The target is the OmpA-like domain of outer membrane protein class 4 from Neisseria meningitidis serogroup A / serotype 4A.

Target sequence: YVDETISLSAKTLFGFDKDSLRAEAQDNLKVLAQRLGQTNIQSVRVEGHTDFMGSDKYNQALSERRAYVVANNLVSNGVPVSRISAVGLGESQAQMTQVCEAEVAKLGAKVSKAKKREALIACIEPDRRVDVKIRSIV

Starting nanobody (VHH), numbered sequentially along the chain: EVQLVESGGGLVQPGRSLTLSCAASGFTISAKYMGWYRQAPGKQRELVAAIIDGRTRYADSVKGRFTISRDNAKNSIYLQMNSLRPEDTALYYCAASFIYLFYKTWYWGQGTQVTVSS

Structure prediction before any mutation:
């Protein structure tokens, strides 16, 4: 088998309401579903992820809704429902926290707390994502 | 079709060395983000070392002990692991990252087990 992880940024996927797909994202997911339809899919796992900011409960709920929305789009475009699952992981697999905190610390004491927080939020953006994990039979 | 095949894992005593190899097929590694990741039982998969265009990056826990290298002629990357510690015990994965306009994708090898134990 072959394992593939596709990472889709939340800012590319979702609009202001945080859990509705942008029109361009729907088109891109349709293309992805068509590519997956050309492979012998064993399983597709859709994982929602957030950064470390905010409450665990909020992040868990948001990540679940995001995973579900993406998974439903893939199913509507031909991915077999029997082979796909969706899960929210909240911030539990955030990867940018330490790196970004270190980068923000380099800004020094003259930079305001508000500007440091803005920099942190921008830096940790890659943790706000939906991962599509695919196992295919070669 | 992209494939990555790791080799070189095994059981070693603390303080010893291993070299991991990853042979790539279905693409040319020279312009790709390539890396080694590891996953210990019950833990998240973490970056160990990465290479792109001759630039290298290492996790803090392995700096000075591990070296990633690339051989474009053999379409392979390597991880030289020196001064191995029990906490380096993990399944080690080779990875390649492809960046498209709308998404980033990662291809993974099957992994090679490294066990550091007396």
């Amino acid at each position: 088998y072959v394992d593939e992880t596709i990472s889709l940024s939340a800012k590319t996927l979702f609009g202001f309401d945080k859990d509705s797909l942008r029109a361009e994202a729907q088109d891109n997911l349709k293309v992805l579903a068509q590519r997956l339809g050309q492979t012998n899919i064993q399983s597709v796992r859709v994982e929602g992820h957030t950064d470390f900011m905010g409450s665990d409960k909020y992040n868990q709920a948001l990540s679940e809704r995001r995973a579900y929305v993406v998974a439903n789009n893939l199913v509507s475009n031909g991915v077999p429902v029997s082979r796909i699952s969706a899960v929210g992981l909240g911030e539990s697999q955030a990867q940018m926290t330490q790196v970004c905190e270190a980068e923000v610390a380099k800004l020094g004491a003259k930079v305001s707390k508000a500007k440091k927080r803005e920099a942190l939020i921008a830096c940790i953006e890659p943790d706000r994502r939906v991962d599509v994990k695919i196992r295919s039979i070669v | 079709e992209v494939q990555l095949v790791e080799s070189g894992g095994g059981l070693v005593q603390p303080g010893r060395s291993l070299t991991l190899s990853c042979a790539a097929s279905g693409f040319t590694i020279s312009a790709k983000y390539m890396g080694w990741y590891r996953q210990a039982p019950g833990k998240q998969r973490e970056l160990v070392a990465a290479i792109i265009d001759g630039r290298t990056r290492y996790a803090d826990s392995v700096k000075g002990r591990f070296t990633i290298s690339r051989d474009n002629a053999k379409n392979s990357i390597y991880l030289q692991m020196n001064s191995l510690r029990p906490e380096d015990t993990a399944l080690y994965y080779c990875a390649a990252s492809f960046i498209y306009l709308f998404y980033k994708t990662w291809y993974w090898g099957q992994g090679t087990q490294v066990t550091v134990s007396s």

The structures and binding outcomes here are all predictions, with no experimental measurements behind them.

The first design carried W106T in the binder's CDR3 and was predicted to improve binding greatly, so it became the baseline. The starting nanobody could not be placed reliably on the target, whereas T106 formed a backbone-to-backbone hydrogen bond with T5, in a target strand. The bulky tryptophan may have obstructed that pairing, while threonine is compact and suits an extended chain.

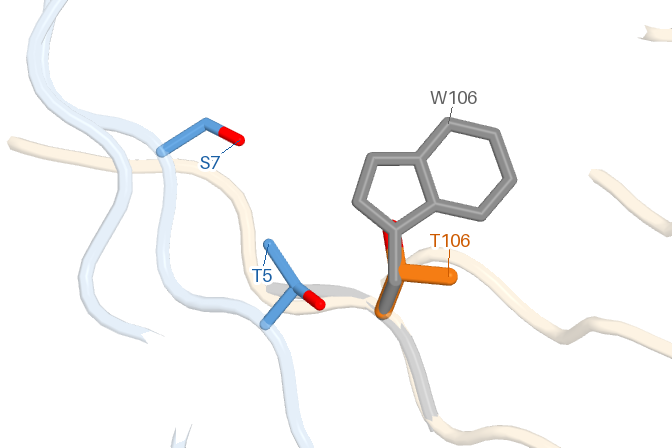
W106T beside target T5 and S7, with the old side chain in gray, the new one in orange and target residues in blue. These views use one predicted model apiece and draw its polar contacts as dashes; some don't hold up in repeat predictions, and the text doesn't count them.

Y107R, one position along CDR3, was inferior by the score and was dropped. The tyrosine had rested against target V2 and E4, but arginine kept only E4. Binder F102 also left target L8, T12 and A25 for E24, while binder R45 and W108 picked up contacts with target Q95 and E4, respectively. A positive charge near a glutamate looks attractive, yet no salt bridge appeared, and the shift around F102 may have been the real cost.

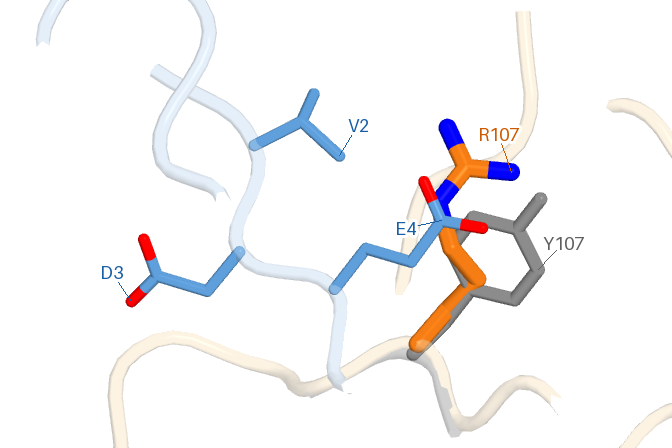
Y107R with target V2, D3 and E4.

Combining A31P in CDR1, I52R in CDR2 and T105S in CDR3 gave a design far superior by the score, and all three swaps entered the baseline. Positions 31 and 52 had no persistent contact with the target before or after. At 105, serine kept threonine's hydrogen bond to target E4 but no longer packed against it. A smaller hydroxyl side chain may have fitted better, although the gain cannot be assigned to any one swap.

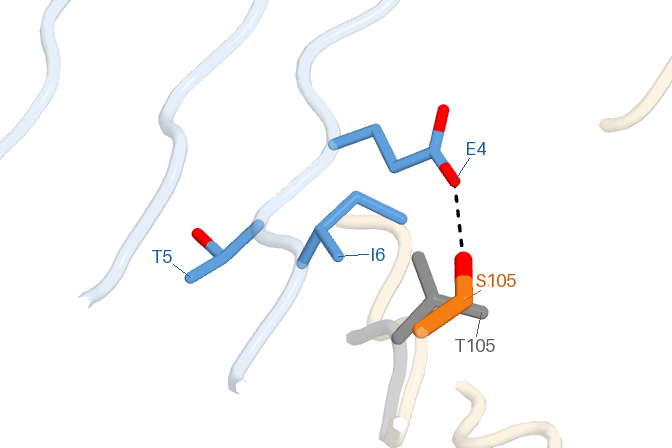
T105S with target E4, T5 and I6.

The CDR3 swap K104T left predicted binding about the same, and the baseline kept its lysine. Both residues hydrogen-bonded to target S7 through the backbone, an interaction that does not require a long or charged side chain.

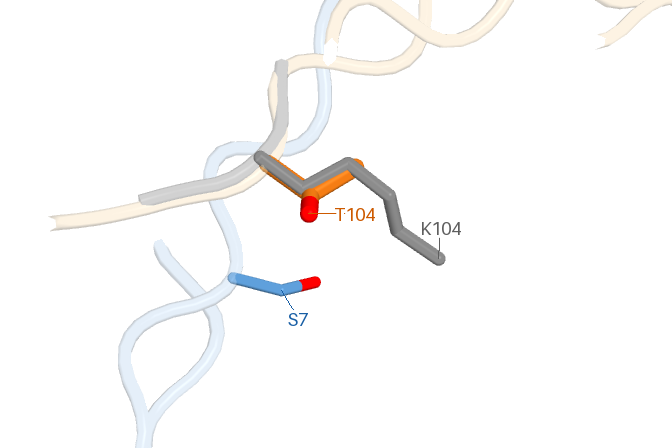
K104T next to target S7.

F102K, also in CDR3, was predicted to impair binding and was not kept. In this baseline, the phenylalanine lay against target T12, E24 and N28. Lysine retained T12 and formed a salt bridge with E24 but lost N28, while binder R45 gained a backbone hydrogen bond to target Q95. The broad aromatic ring apparently served this largely helical patch better than an ion pair did.

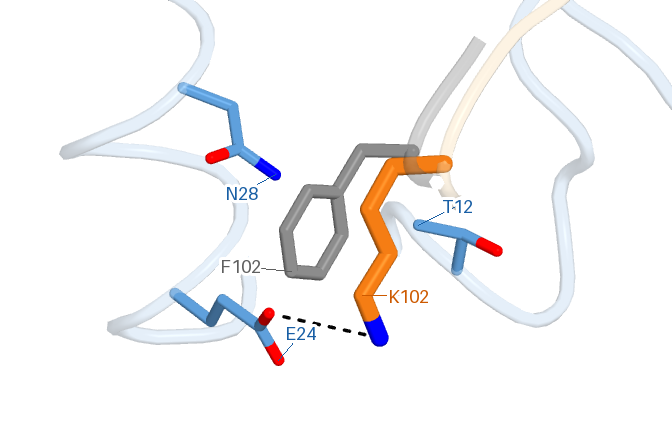
F102K among target T12, E24 and N28.

With K104S, the design was about level with the baseline by the score and did not replace it. The main-chain bond to target S7 survived the removal of most of the side chain, suggesting that the lysine itself contributed little.

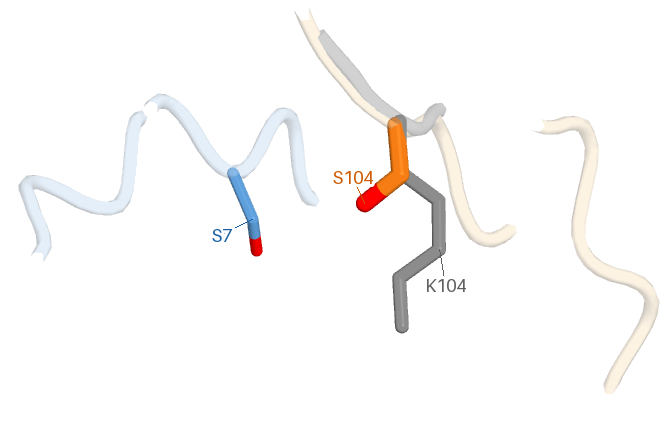
K104S next to target S7.

Three CDR3 swaps together, Y100R, K104S and T106D, were predicted to impair binding severely. Y100 had made no lasting target contact, whereas arginine placed a positive charge near target R35. The backbone bonds from 104 and 106 persisted, but binder W108 lost its packing on target D3 and its hydrogen bond to T5, and binder Q44 came away from target Q93. New contacts from binder F102 to target V31 and from binder Y103 to R35 did not compensate. Since K104S alone was neutral, the likelier causes were charge repulsion at 100 or aspartate's poor fit to a strand at 106. The baseline stood.

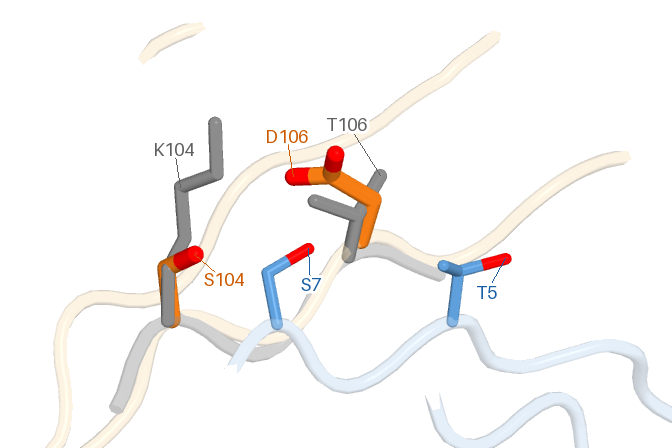
K104S and T106D opposite target T5 and S7.

Another design joined S30G in CDR1 with K104Q and S105I in CDR3, and it was far inferior by the score, so none was kept. Position 30 had no steady hold on the target either way, and glutamine preserved the backbone bond to target S7. Isoleucine replaced serine's hydrogen bond to target E4 with packing against E4 and I6. Binder Y107 also lost its hydrogen bond to E4, while binder R45 and W108 gained contacts. Those changes pointed toward 105, though this design could not separate the swaps.

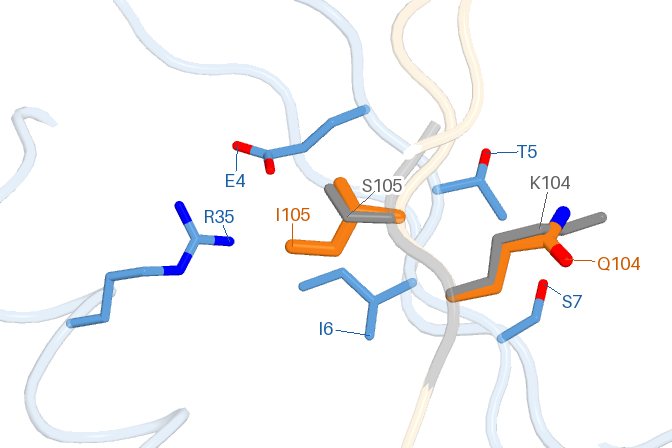
S105I and K104Q with target E4, T5, I6, S7 and R35.

S105I on its own was predicted to impair binding greatly and was discarded. Again the hydrogen bonds from binder 105 and Y107 to target E4 disappeared, isoleucine pressed against E4 and I6, and binder W108 came into contact with E4. This swap was therefore sufficient for a large penalty. Added hydrophobic contact did not help, plausibly because the branched side chain crowded the paired strands.

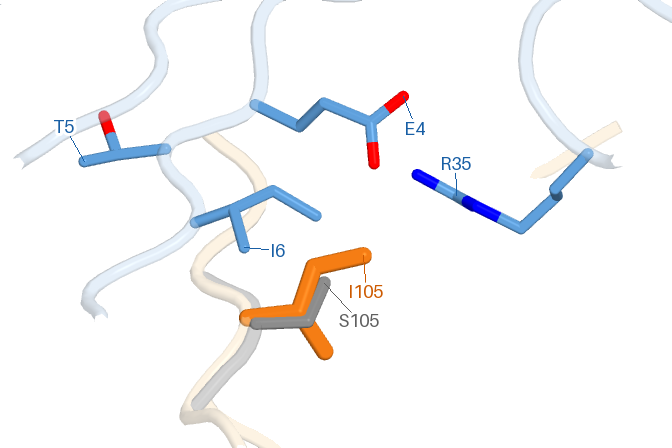
S105I with target E4, T5, I6 and R35.

K104L came out slightly inferior by the score, leaving the baseline in place. Leucine made the same backbone bond to target S7 as lysine, so the contacts did not explain the small decline.

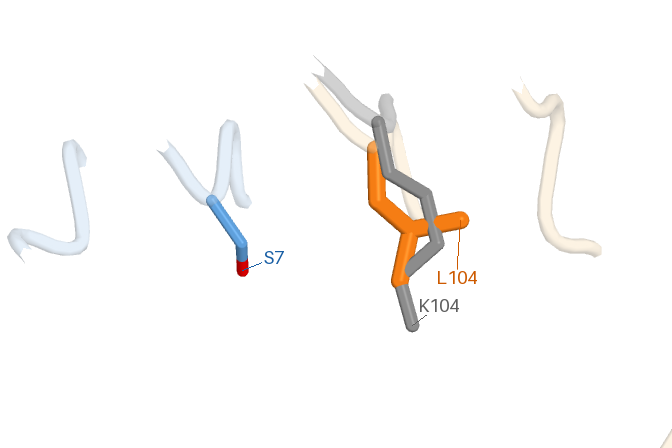
K104L next to target S7.

The CDR1 swaps I29G and Y33E, combined with S105I, were predicted to impair binding and were not carried forward. Neither CDR1 position engaged the target consistently, before or after. Isoleucine once more lay against target E4 and I6, with the same hydrogen bonds to E4 lost. The penalty was milder than for S105I alone, for reasons the contacts did not reveal.

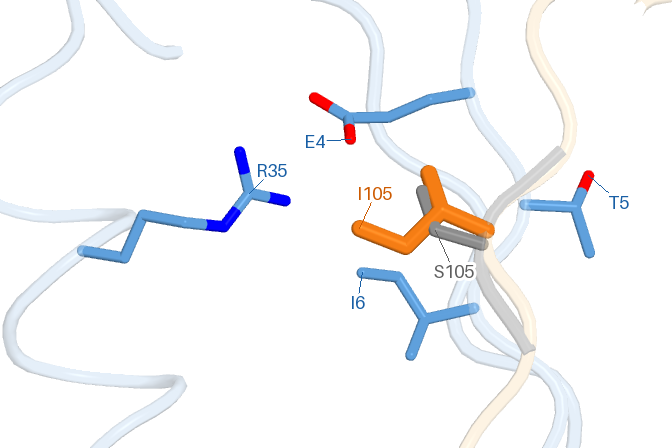
S105I near target E4, T5, I6 and R35.

Y107L made no appreciable difference to predicted binding, and tyrosine stayed in the baseline. Leucine still packed against target E4, now joined by binder W108, but gave up the contact with target V2 and the hydrogen bond to E4. Both thus seemed dispensable, which makes the loss of the Y107 hydrogen bond an unlikely sole explanation for the S105I result.

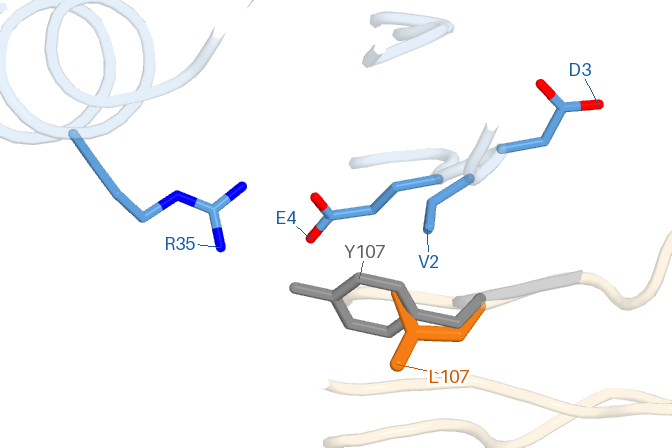
Y107L with target V2, D3, E4 and R35.

A design with Y33E in CDR1 plus I99F and S105K in CDR3 was far inferior by the score and was set aside. Positions 33 and 99 remained without stable target contacts. Lysine at 105 exchanged serine's hydrogen bond for a salt bridge with target E4, but it also pressed on E4 and I6 and approached the like charge of target R35. Binder Y107 lost its V2 contact and E4 hydrogen bond, and binder E1 left target V138, although binder D60 and W108 gained packing. Bulk and repulsion at 105 may have outweighed the salt bridge, but the other swaps could have contributed.

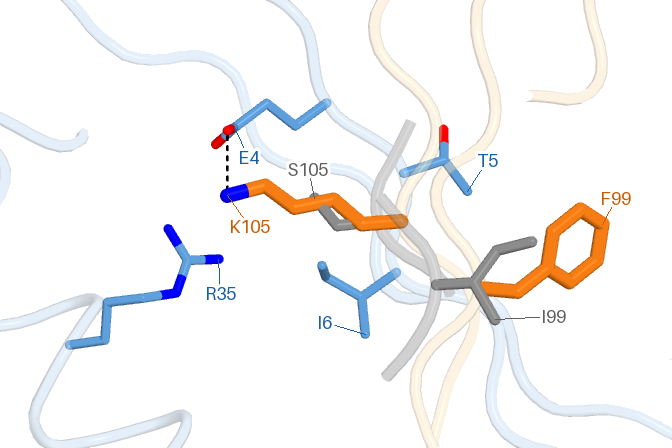
S105K and I99F with target E4, T5, I6 and R35.

F102S, S105F and T106S, all in CDR3, were together predicted to impair binding heavily, and the baseline was unchanged. The nanobody no longer had a dependable position on the target, so no new contacts could be trusted. The swaps removed the ring that had met target T12, E24 and N28, put a large ring where serine had bonded to E4, and trimmed the residue paired with T5. Their individual shares were unknown.

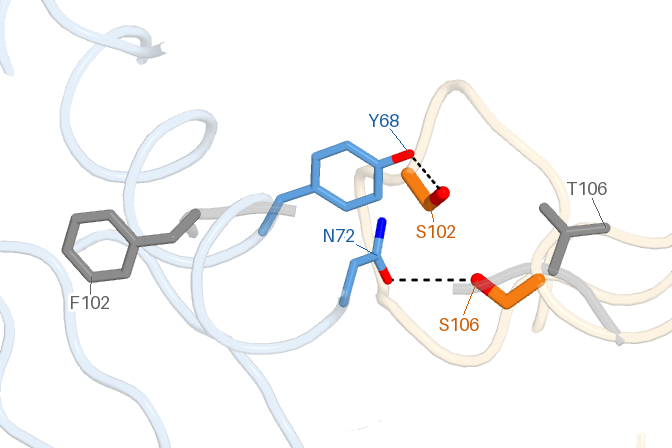
F102S and T106S, with the old binder laid onto the new pose, near target Y68 and N72.

K104N was essentially tied with the baseline by the score and was not adopted. Like the other replacements for this lysine, asparagine maintained the backbone bond to target S7.

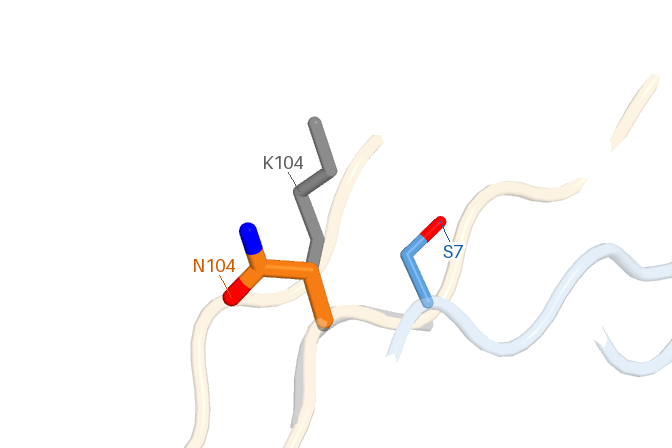
K104N next to target S7.

The single swap S105N was predicted to impair binding sharply, so serine stayed. Asparagine still hydrogen-bonded to target E4, but it also reached I6, and binder Y107 lost its bond to E4. New hydrogen bonds from binder Q44 and R45 to target Q95, and packing of binder W108 on E4, did not rescue the design. A hydrogen bond from 105 was evidently not enough. Isoleucine, lysine and asparagine all touched I6, suggesting that size was the main constraint.

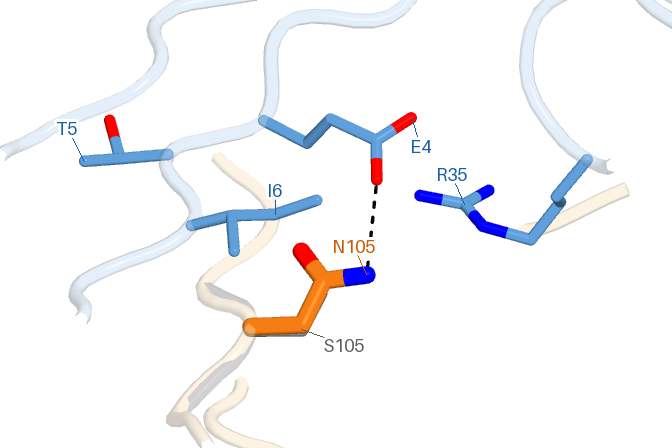
S105N with target E4, T5, I6 and R35.

L101P in CDR3 was slightly superior by the score and became the baseline. Neither leucine nor proline made sustained contact with the target, so the contacts offered no explanation. Proline may have stiffened the loop just ahead of binder F102.

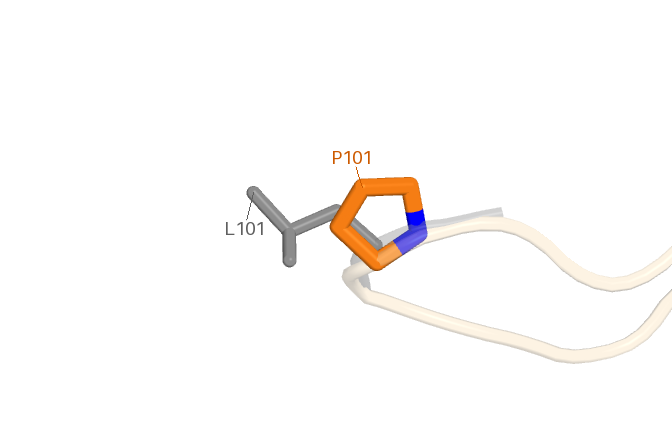
L101P, with no target residue close enough to be drawn.

The best design overall carried A31P, I52R, L101P, T105S and W106T, and was predicted to bind far better than the start.

Its sequence: EVQLVESGGGLVQPGRSLTLSCAASGFTISPKYMGWYRQAPGKQRELVAAIRDGRTRYADSVKGRFTISRDNAKNSIYLQMNSLRPEDTALYYCAASFIYPFYKSTYWGQGTQVTVSS

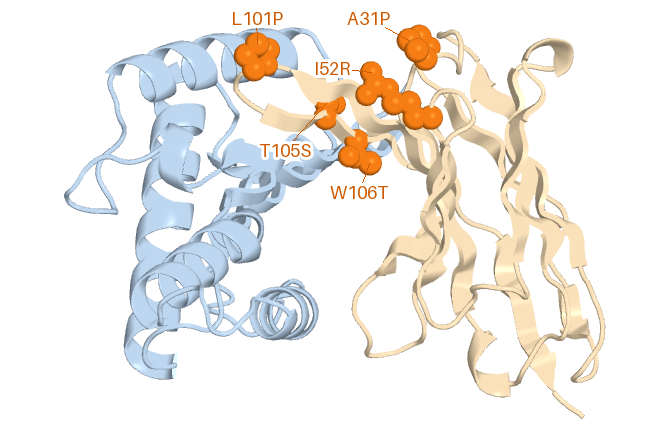
The whole final complex, with the target in pale blue, the binder in pale orange and side chains that differ from the start as orange spheres.

The predictions favored a binder that ran CDR3 alongside the target's N-terminal strand. In the confidently modelled final interface, binder K104, T106 and framework W108 paired through their backbones with target S7, T5 and D3, respectively. Binder Y103 lay against target I6 and L8, binder S105 and Y107 hydrogen-bonded to target E4, and binder F102 covered target T12 and N28. From the framework, E1 met target V138, Q44 met target S92 and Q93, and Q110 met target Y1.

For side chains, the predictions favored an aromatic ring at 102, a small serine at 105, threonine at 106, and tyrosine or leucine at 107. Position 104 accepted lysine, threonine, serine or asparagine, with a slight cost for leucine. They argued against tryptophan at 106, lysine at 102, arginine at 107 and, less certainly, arginine at 100 or aspartate at 106. Most consistently, they disfavored bulkier residues at 105, even ones able to bond with target E4.